# Fitting a minibinder to a clostridial cupin

This site on a cupin domain protein from Clostridia mixes nonpolar side chains on strands with charged and polar groups on nearby loops. A binder must cover the former while compensating the latter for any water it displaces.

Target sequence: MKISFDTIAESAIENFKGGEGTFHVHMFQDMNNKIMRGRLVPGSSIGTHMHETNSEIIYVLSGVGTMEYEDTKEKLYPGDCHYCPQGATHSLSNEGSEDLIFFAVVPEHEH

Starting minibinder, 94 residues: GIAERLMALAARVRTPAEVEAVAAEIRELLREDIAQEPGSARRAYLLRTADEELAVFVAKMRELMSDPSLSPAEKRERGMRIGENLYASIFFDV

In silico complex, binder last:
Amino acid sequence: MKISFDTIAESAIENFKGGEGTFHVHMFQDMNNKIMRGRLVPGSSIGTHMHETNSEIIYVLSGVGTMEYEDTKEKLYPGDCHYCPQGATHSLSNEGSEDLIFFAVVPEHEH
Amino acid sequence: GIAERLMALAARVRTPAEVEAVAAEIRELLREDIAQEPGSARRAYLLRTADEELAVFVAKMRELMSDPSLSPAEKRERGMRIGENLYASIFFDV
């Protein structure tokens, strides 16, 4: 099936996972996966959290992300892919001057 | 779906006194929905997360309903947003 994110209403979630500002997202989901196009404006973030029952794949479409992952910190540029395995902890922030736009999938592993 | 039902329930709150009763209705709705999850680890995670986020929802709704500068329509609209954020905080896992 084709997923057209532009046809999905944008959710705006403040202080998501204890982060700063607003996380904007077009979310498609079923029992197995969350599939999304996400946006963090400059200065906003998704706070530190652990993926207990799932994992996450984040692919940067535009802008620059700052990823904190298991006590490491690195930049993600367009074309970079971050993988957070089940049981791992991460956060994502936009420390830049442009919107950070990314594609992400959160597959469930504990059915 | 459950997001729309949560938003509708949140929009029904008109006074600080009503927040606990509406939160109790939301809690039962969430427990019924989460019970349909097939995995016990997933259910346990969602139940714990729902309790944590519902406490945040109660605090935000009480503050909203106590604000004398907002009209009833403004309180209803913001209440719907708080309900939407409750749903996303429990289920989005990003």
């Amino acid at each position: 099936m084709k997923i057209s994110f532009d046809t999905i209403a944008e959710s705006a979630i403040e202080n998501f996972k204890g982060g700063e500002g607003t996380f904007h997202v077009h979310m498609f989901q079923d029992m197995n996966n969350k599939i999304m196009r996400g946006r963090l404006v400059p200065g906003s973030s998704i706070g530190t959290h652990m993926h207990e029952t799932n994992s996450e794949i984040i692919y940067v479409l535009s802008g620059v992300g700052t990823m904190e992952y298991e006590d490491t910190k690195e930049k993600l540029y367009p074309g970079d892919c971050h993988y957070c395995p089940q049981g791992a902890t991460h956060s994502l922030s936009n420390e830049g001057s442009e919107d950070l736009i990314f594609f992400a999938v959160v597959p469930e592993h504990e059915h | 779906g459950i997001a729309e039902r949560l938003m509708a329930l949140a929009a029904r709150v008109r006074t600080p006194a009503e927040v606990e009763a509406v939160a109790a209705e939301i809690r039962e709705l969430l427990r019924e929905d989460i019970a349909q999850e097939p995995g016990s680890a997933r259910r346990a995670y969602l139940l714990r997360t729902a309790d944590e986020e519902l406490a945040v929802f109660v605090a935000k709704m009480r503050e909203l309903m106590s604000d004398p500068s907002l009209s009833p329509a403004e309180k209803r609209e913001r209440g719907m947003r708080i309900g939407e954020n409750l749903y996303a905080s429990i289920f989005f896992d990003v």

All structures and binding effects described here are computed, and none is measured. Each candidate edits the template, meaning the best design so far. Edited residues always belong to the binder, and the partners they contact belong to the target.

## Helix 4, the tail and the approach to helix 3

The first candidate combines Glu84 to Trp with Asp93 to Asn, and predicted affinity decreases. Trp84 lies against Ser11 and hydrogen-bonds to the Ala12 backbone, but neutral Asn93 gives up the salt bridge to Lys34. Hydrogen bonds disappear elsewhere too, so the lost charge may be only part of the cost.

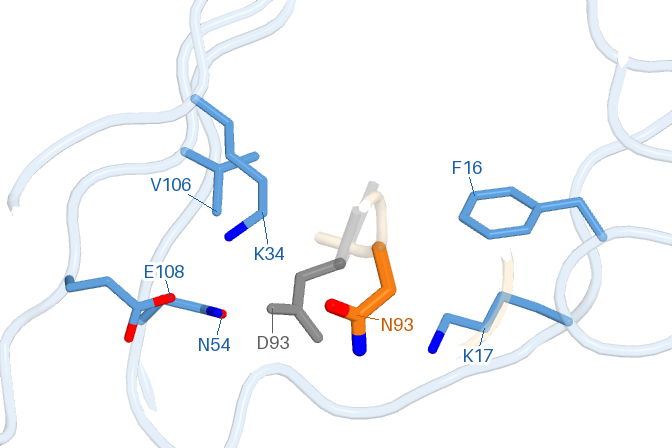
Asp93 to Asn, with the old side chain gray, the new one orange, and target residues including Lys17 and Lys34 blue. Throughout, dashed lines are the polar contacts of just the one model drawn; the text counts only contacts that most of the models share.

Glu37 to Leu, Tyr45 to Val and Val94 to Ala are together predicted to stabilize the complex. Leu37 finds a nonpolar partner in Met31, where glutamate had no stable contact. Val45 still meets Glu52 and Thr53, and Ala94 keeps Phe23 and Met36 while releasing Phe16. Binder Asp93 gains bonds to Lys17 and Asn54, perhaps because the tail settles differently. All three edits enter the template.

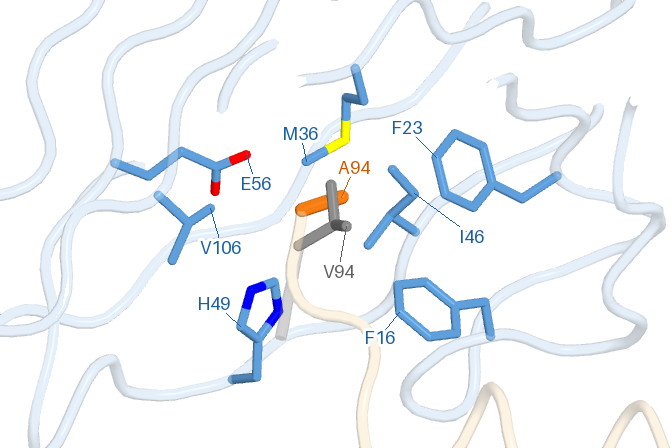
Val94 to Ala among target Phe16, Phe23, Met36 and His49.

With Pro38 to Glu, Glu84 to Met, Asn85 to Leu and Phe91 to Leu, predicted affinity decreases sharply. In the template, Pro38 rests on Met31 and His111, and Asn85 on Ile13. The candidate cannot be placed reliably, so there are no new contacts to explain the loss.

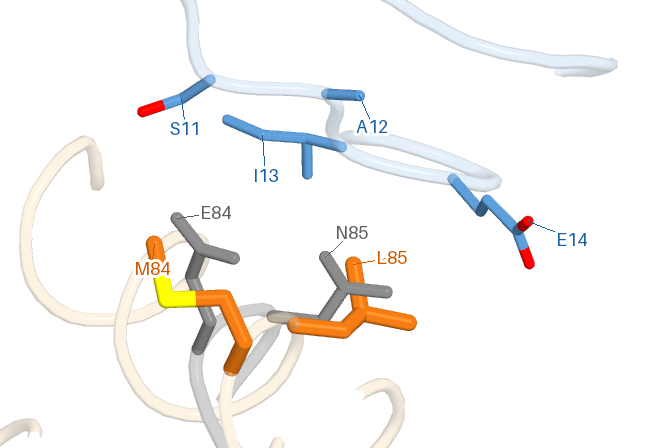
Asn85 to Leu and Glu84 to Met beside target Ser11 through Glu14.

Pairing Phe91 to Glu with Asp93 to Val is predicted to destabilize the complex. Glu91 takes over the salt bridge to Lys17, but Val93 touches only Gln29, abandoning aspartate's bonds to Lys34 and Asn54. The relocated carboxylate apparently cannot replace that network.

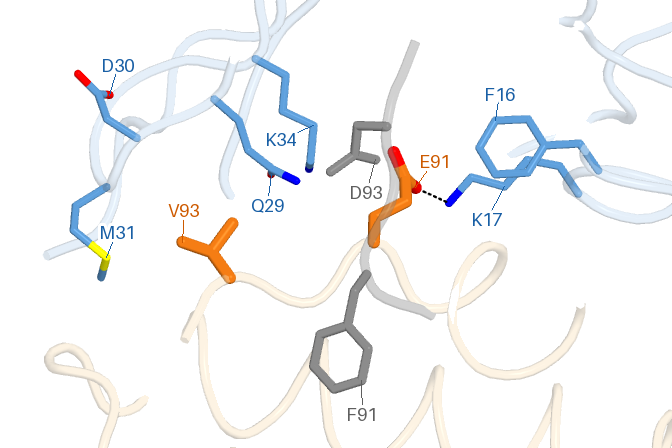
Asp93 to Val and Phe91 to Glu near target Lys17, Gln29 and Lys34, with the old binder overlaid on the new pose.

The next candidate carries Arg42 to Ile, Ser89 to Lys, Asp93 to Glu and Ala94 to Ser. Predicted affinity falls steeply, and the binder shifts. Ile42 cannot keep the salt bridge to Glu108, Glu93 loses both lysine bridges despite retaining its charge, and Ser94 leaves Phe23 and Met36. A new hydrogen bond from Lys89 to the Glu14 backbone seems insufficient compensation.

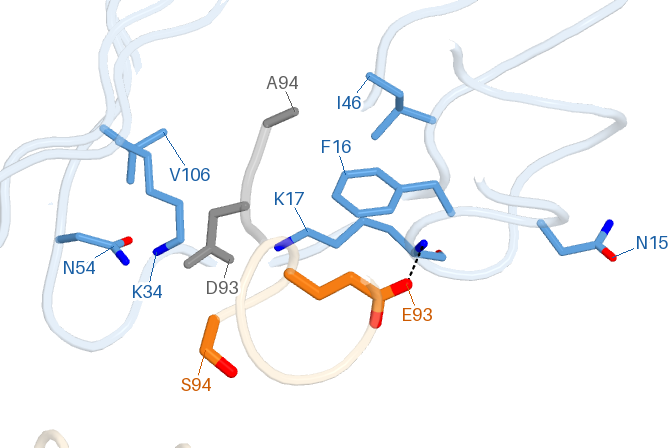
Asp93 to Glu and Ala94 to Ser with target Phe16, Lys17, Lys34 and Asn54.

Arg42 to His plus Phe92 to Tyr lowers predicted affinity. Tyr92 keeps phenylalanine's nonpolar partners, whereas His42 touches Glu108 without a salt bridge and loses the hydrogen bond to the Met31 backbone. The shorter, mostly neutral histidine is the likelier cause.

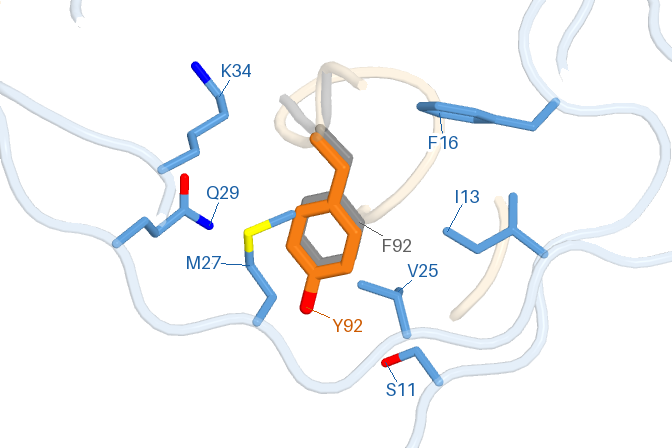
Phe92 to Tyr against target Ile13, Phe16, Val25 and Met27.

Leu37 to Thr and Asp93 to Tyr are predicted to destabilize the complex greatly. Thr37 lets go of Met31, and Tyr93 lies against Lys17 with no charge to pair. Binder Ala94 also loses Phe23 and Met36, suggesting that the bulky ring displaces the tail.

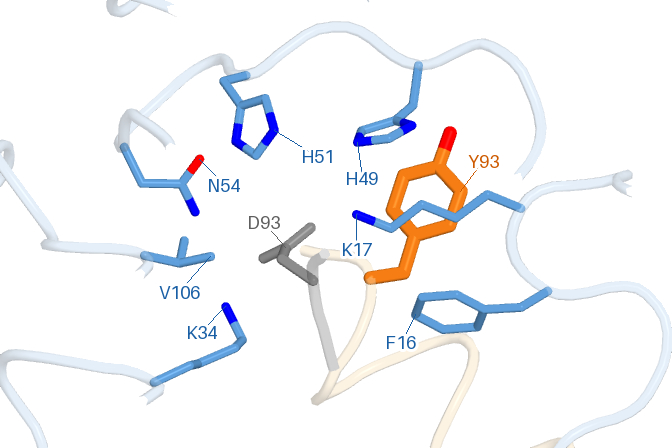
Asp93 to Tyr near target Lys17, Lys34, His51 and Asn54.

A large decrease in predicted affinity follows Pro38 to Asp, Phe91 to Tyr and Ala94 to Asp. Asp38 only grazes Met31, and position 91 remains marginal. Asp94 loses Phe23 and brings a carboxylate near target Glu56, plausibly adding repulsion to the cost of burying a charge.

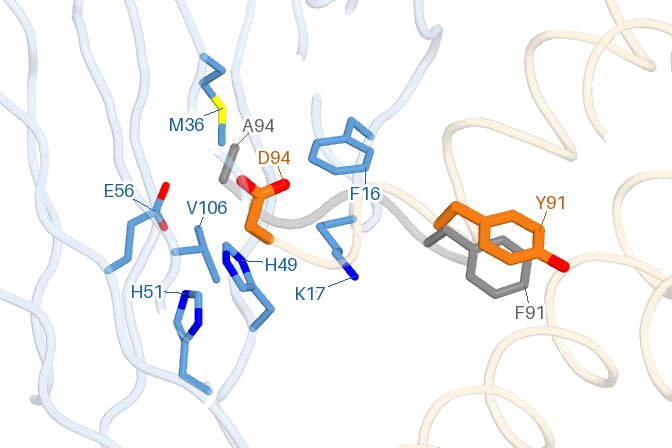
Ala94 to Asp and Phe91 to Tyr, with target Met36, His49 and Glu56.

Combining Val45 to Ile, Arg48 to Glu, Phe92 to Ala and Asp93 to Glu decreases predicted affinity severely. No dependable bound arrangement emerges. Judging from the template alone, the edits remove the ring covering target Ile13, Phe16, Val25 and Met27 and reverse the charge facing Glu52; either could be costly.

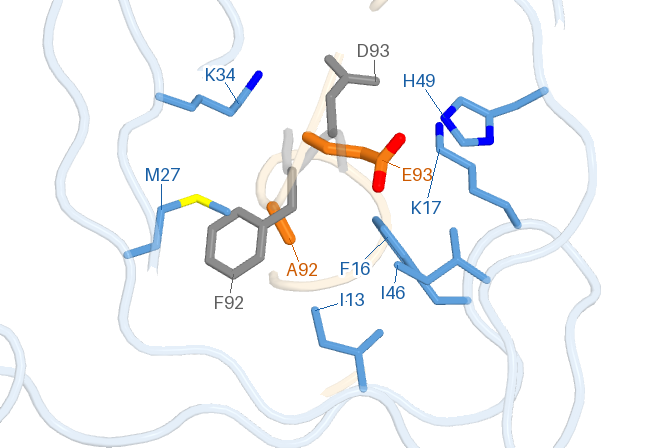
Asp93 to Glu and Phe92 to Ala with target Ile13, Phe16, Lys17 and Met27.

## The target's polar loops

With Ala41 to Arg and Ser89 to Gln, predicted affinity increases. Alanine merely touched Glu110; Arg41 forms a salt bridge with it and hydrogen-bonds to the Glu52 backbone. Gln89 bonds to the backbone of Glu14, Asn15 and Lys17, a stretch that serine scarcely reached. Longer polar side chains appear to span these gaps, though their shares cannot be separated. Both are carried forward.

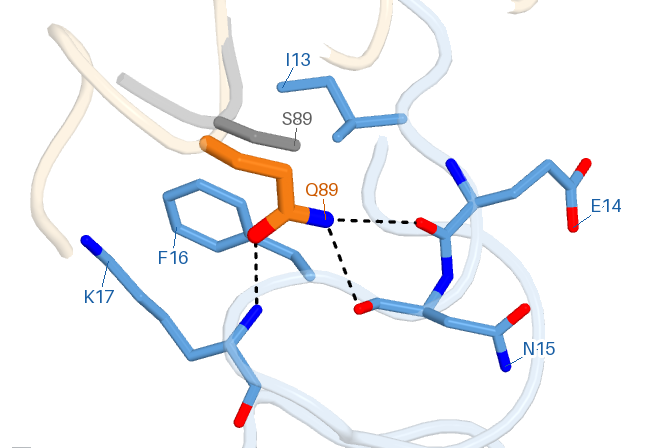
Ser89 to Gln alongside target Ile13 through Lys17.

Arg41 to Leu, Gly79 to Ala, Phe92 to Tyr and Ala94 to Val leave predicted affinity essentially unchanged. Leu41 loses the Glu110 salt bridge but adds Thr53, Val94 adds Phe16, Tyr92 keeps the same packing, and Ala79 has no lasting contact. Extra nonpolar contact may offset lost polar bonds. The template stays as it is.

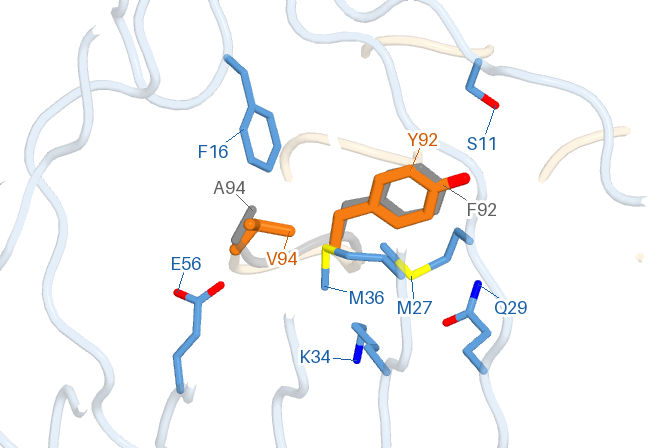
Ala94 to Val and Phe92 to Tyr with target Phe16, Met27 and Met36.

The set Val45 to Thr, Asn85 to Ser, Tyr87 to Arg and Phe91 to Tyr is predicted to destabilize the complex. Positions 45 and 91 keep their partners. The loss more plausibly comes from Ser85 dropping the hydrogen bond to the Glu14 backbone and Arg87 dropping the one to Gln29.

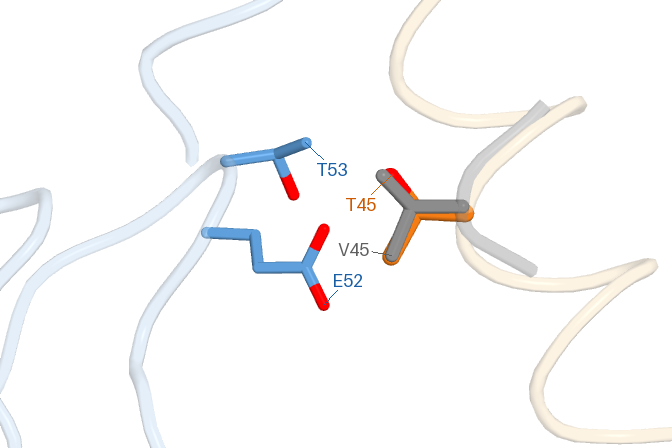
Val45 to Thr beside target Glu52 and Thr53.

After Leu37 to Phe, Arg42 to Glu and Ala94 to Arg, predicted affinity drops sharply. Phe37 hardly reaches Met31, and Glu42 faces Glu108 with a like charge. Arg94 pairs with Glu108 instead, which seems to draw the tail away from target Phe23 and Met36; binder Asp93 also loses its salt bridges.

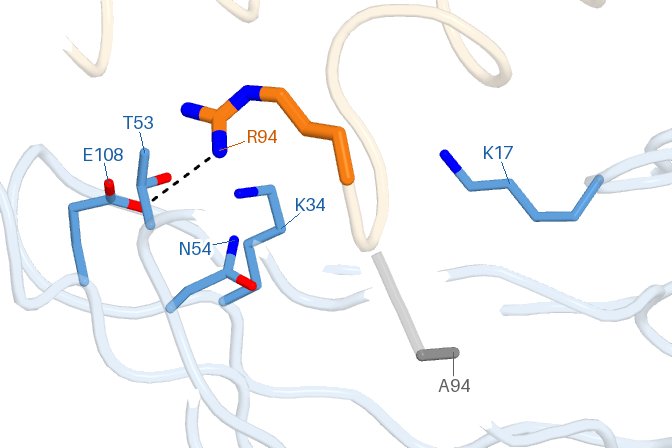
Ala94 to Arg near target Lys34, Asn54 and Glu108, with the old binder superimposed on the new pose.

## The target's Ser11 strand and the tail pocket

Ala3 to Arg, Thr49 to Glu, Glu63 to Ala and Ala88 to Leu are predicted to stabilize the complex. Arg3 brings helix 1 into contact through a hydrogen bond to Ser11, and Leu88 covers Ser11 as well as alanine's partner, Ile13. These gains presumably outweigh placing Glu49 near the like charge of Glu52. Position 63 has no steady partner before or after. All four edits join the template.

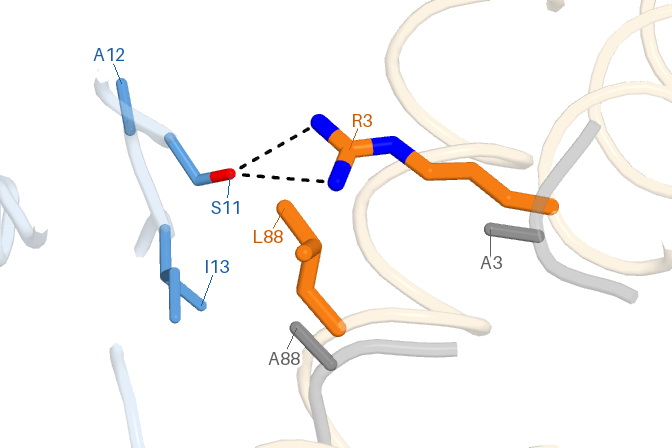
Ala88 to Leu and Ala3 to Arg against target Ser11, Ala12 and Ile13.

Leu88 to Gln with Ala94 to Leu greatly decreases predicted affinity. Gln88 retains Ile13 but loses Ser11. Leu94 leaves Phe23, Met36 and His49 and merely brushes Gln29, suggesting that leucine is too large for the pocket despite its suitable chemistry.

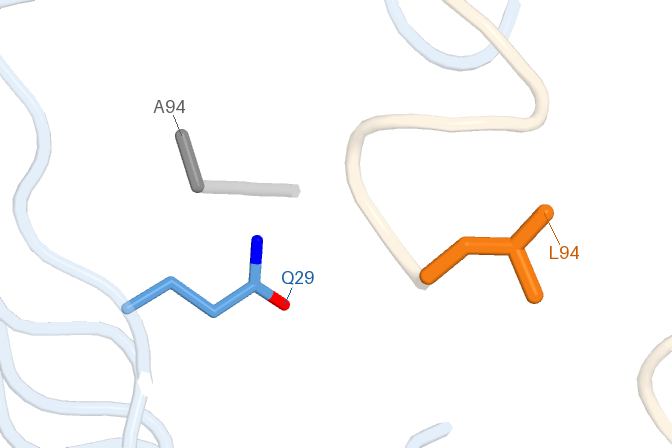
Ala94 to Leu near target Gln29, with the old binder overlaid on the new pose.

Arg42 to Tyr and Leu88 to Trp are predicted to destabilize the complex strongly. Tyr42 touches Glu108 but forfeits the salt bridge and the bond to the Met31 backbone. Trp88 keeps leucine's partners, yet binder Arg3 loses Ser11, possibly through crowding.

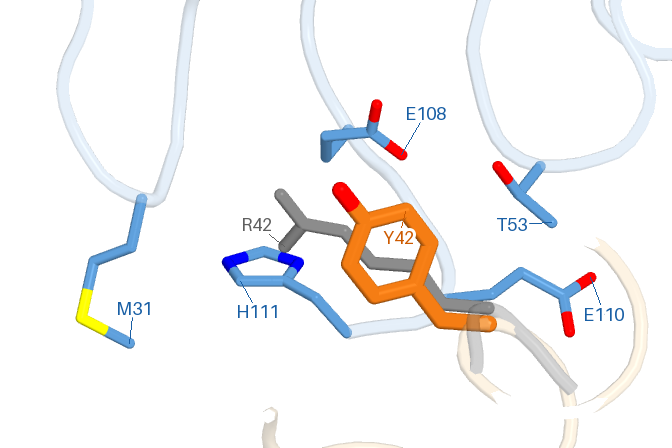
Arg42 to Tyr among target Met31, Thr53, Glu108 and His111.

For Arg41 to Leu, Leu88 to Val and Ala94 to Val, predicted affinity decreases steeply. Val94 touches more of the pocket, including Ile46 and Phe102, but Leu41 loses its polar bonds and Val88 loses Ser11. The same edits at 41 and 94 appeared in the earlier neutral candidate, which points toward Val88, a shorter residue less suited to helices. The backgrounds differ, however, so this remains an inference.

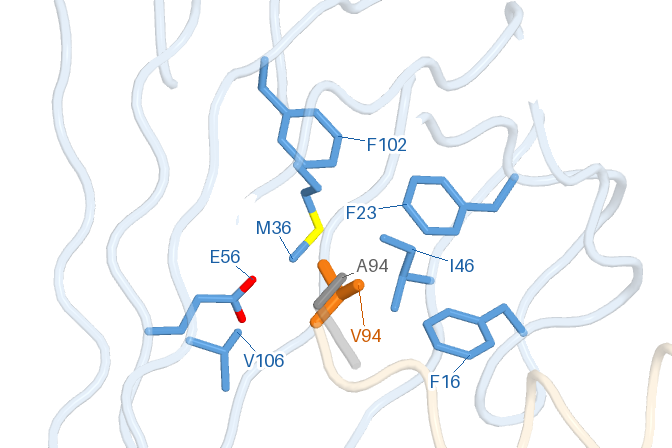
Ala94 to Val surrounded by target Phe16, Phe23, Met36, Ile46 and Phe102.

## The whole interface

The best design is the template that adds Arg3, Glu49, Ala63 and Leu88 to the earlier Leu37, Val45, Ala94, Arg41 and Gln89. Its predicted affinity is far above that of the start, and its interface is modelled with confidence.

Final sequence: GIRERLMALAARVRTPAEVEAVAAEIRELLREDIAQLPGSRRRAVLLREADEELAVFVAKMRALMSDPSLSPAEKRERGMRIGENLYLQIFFDA

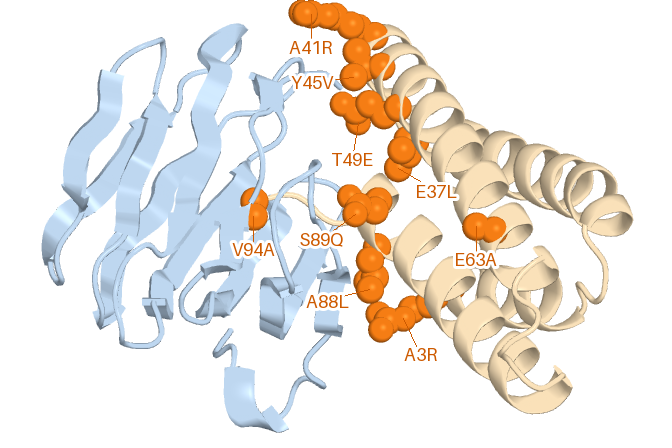
The final complex, with the target pale blue, the binder pale orange, and side chains that differ from the start as orange spheres.

Because edits always come in groups, the preferences of single positions are inferred. In the binder's tail, the predictions favor an aromatic ring at 92 over target Ile13, Phe16, Val25 and Met27, aspartate at 93 beside Lys34 and Asn54, and a small nonpolar residue at 94 against Phe23 and Met36. Alanine suits that pocket, and valine is tolerated in some settings.

On helix 3, they favor arginines at 41, 42 and 48 facing target Glu110, Glu108 and Glu52, with the strongest case at 42. Around these, they favor leucine at 37 on target Met31, leucine at 88 on Ser11 and Ile13, and hydrogen-bonding side chains at 3, 85 and 89 that reach Ser11 or the backbone from Glu14 to Lys17.

The predictions disfavor replacing binder Arg42 or Asp93, even with a similar residue, swapping Pro38 for an acid, and putting a polar, charged or large side chain at 94.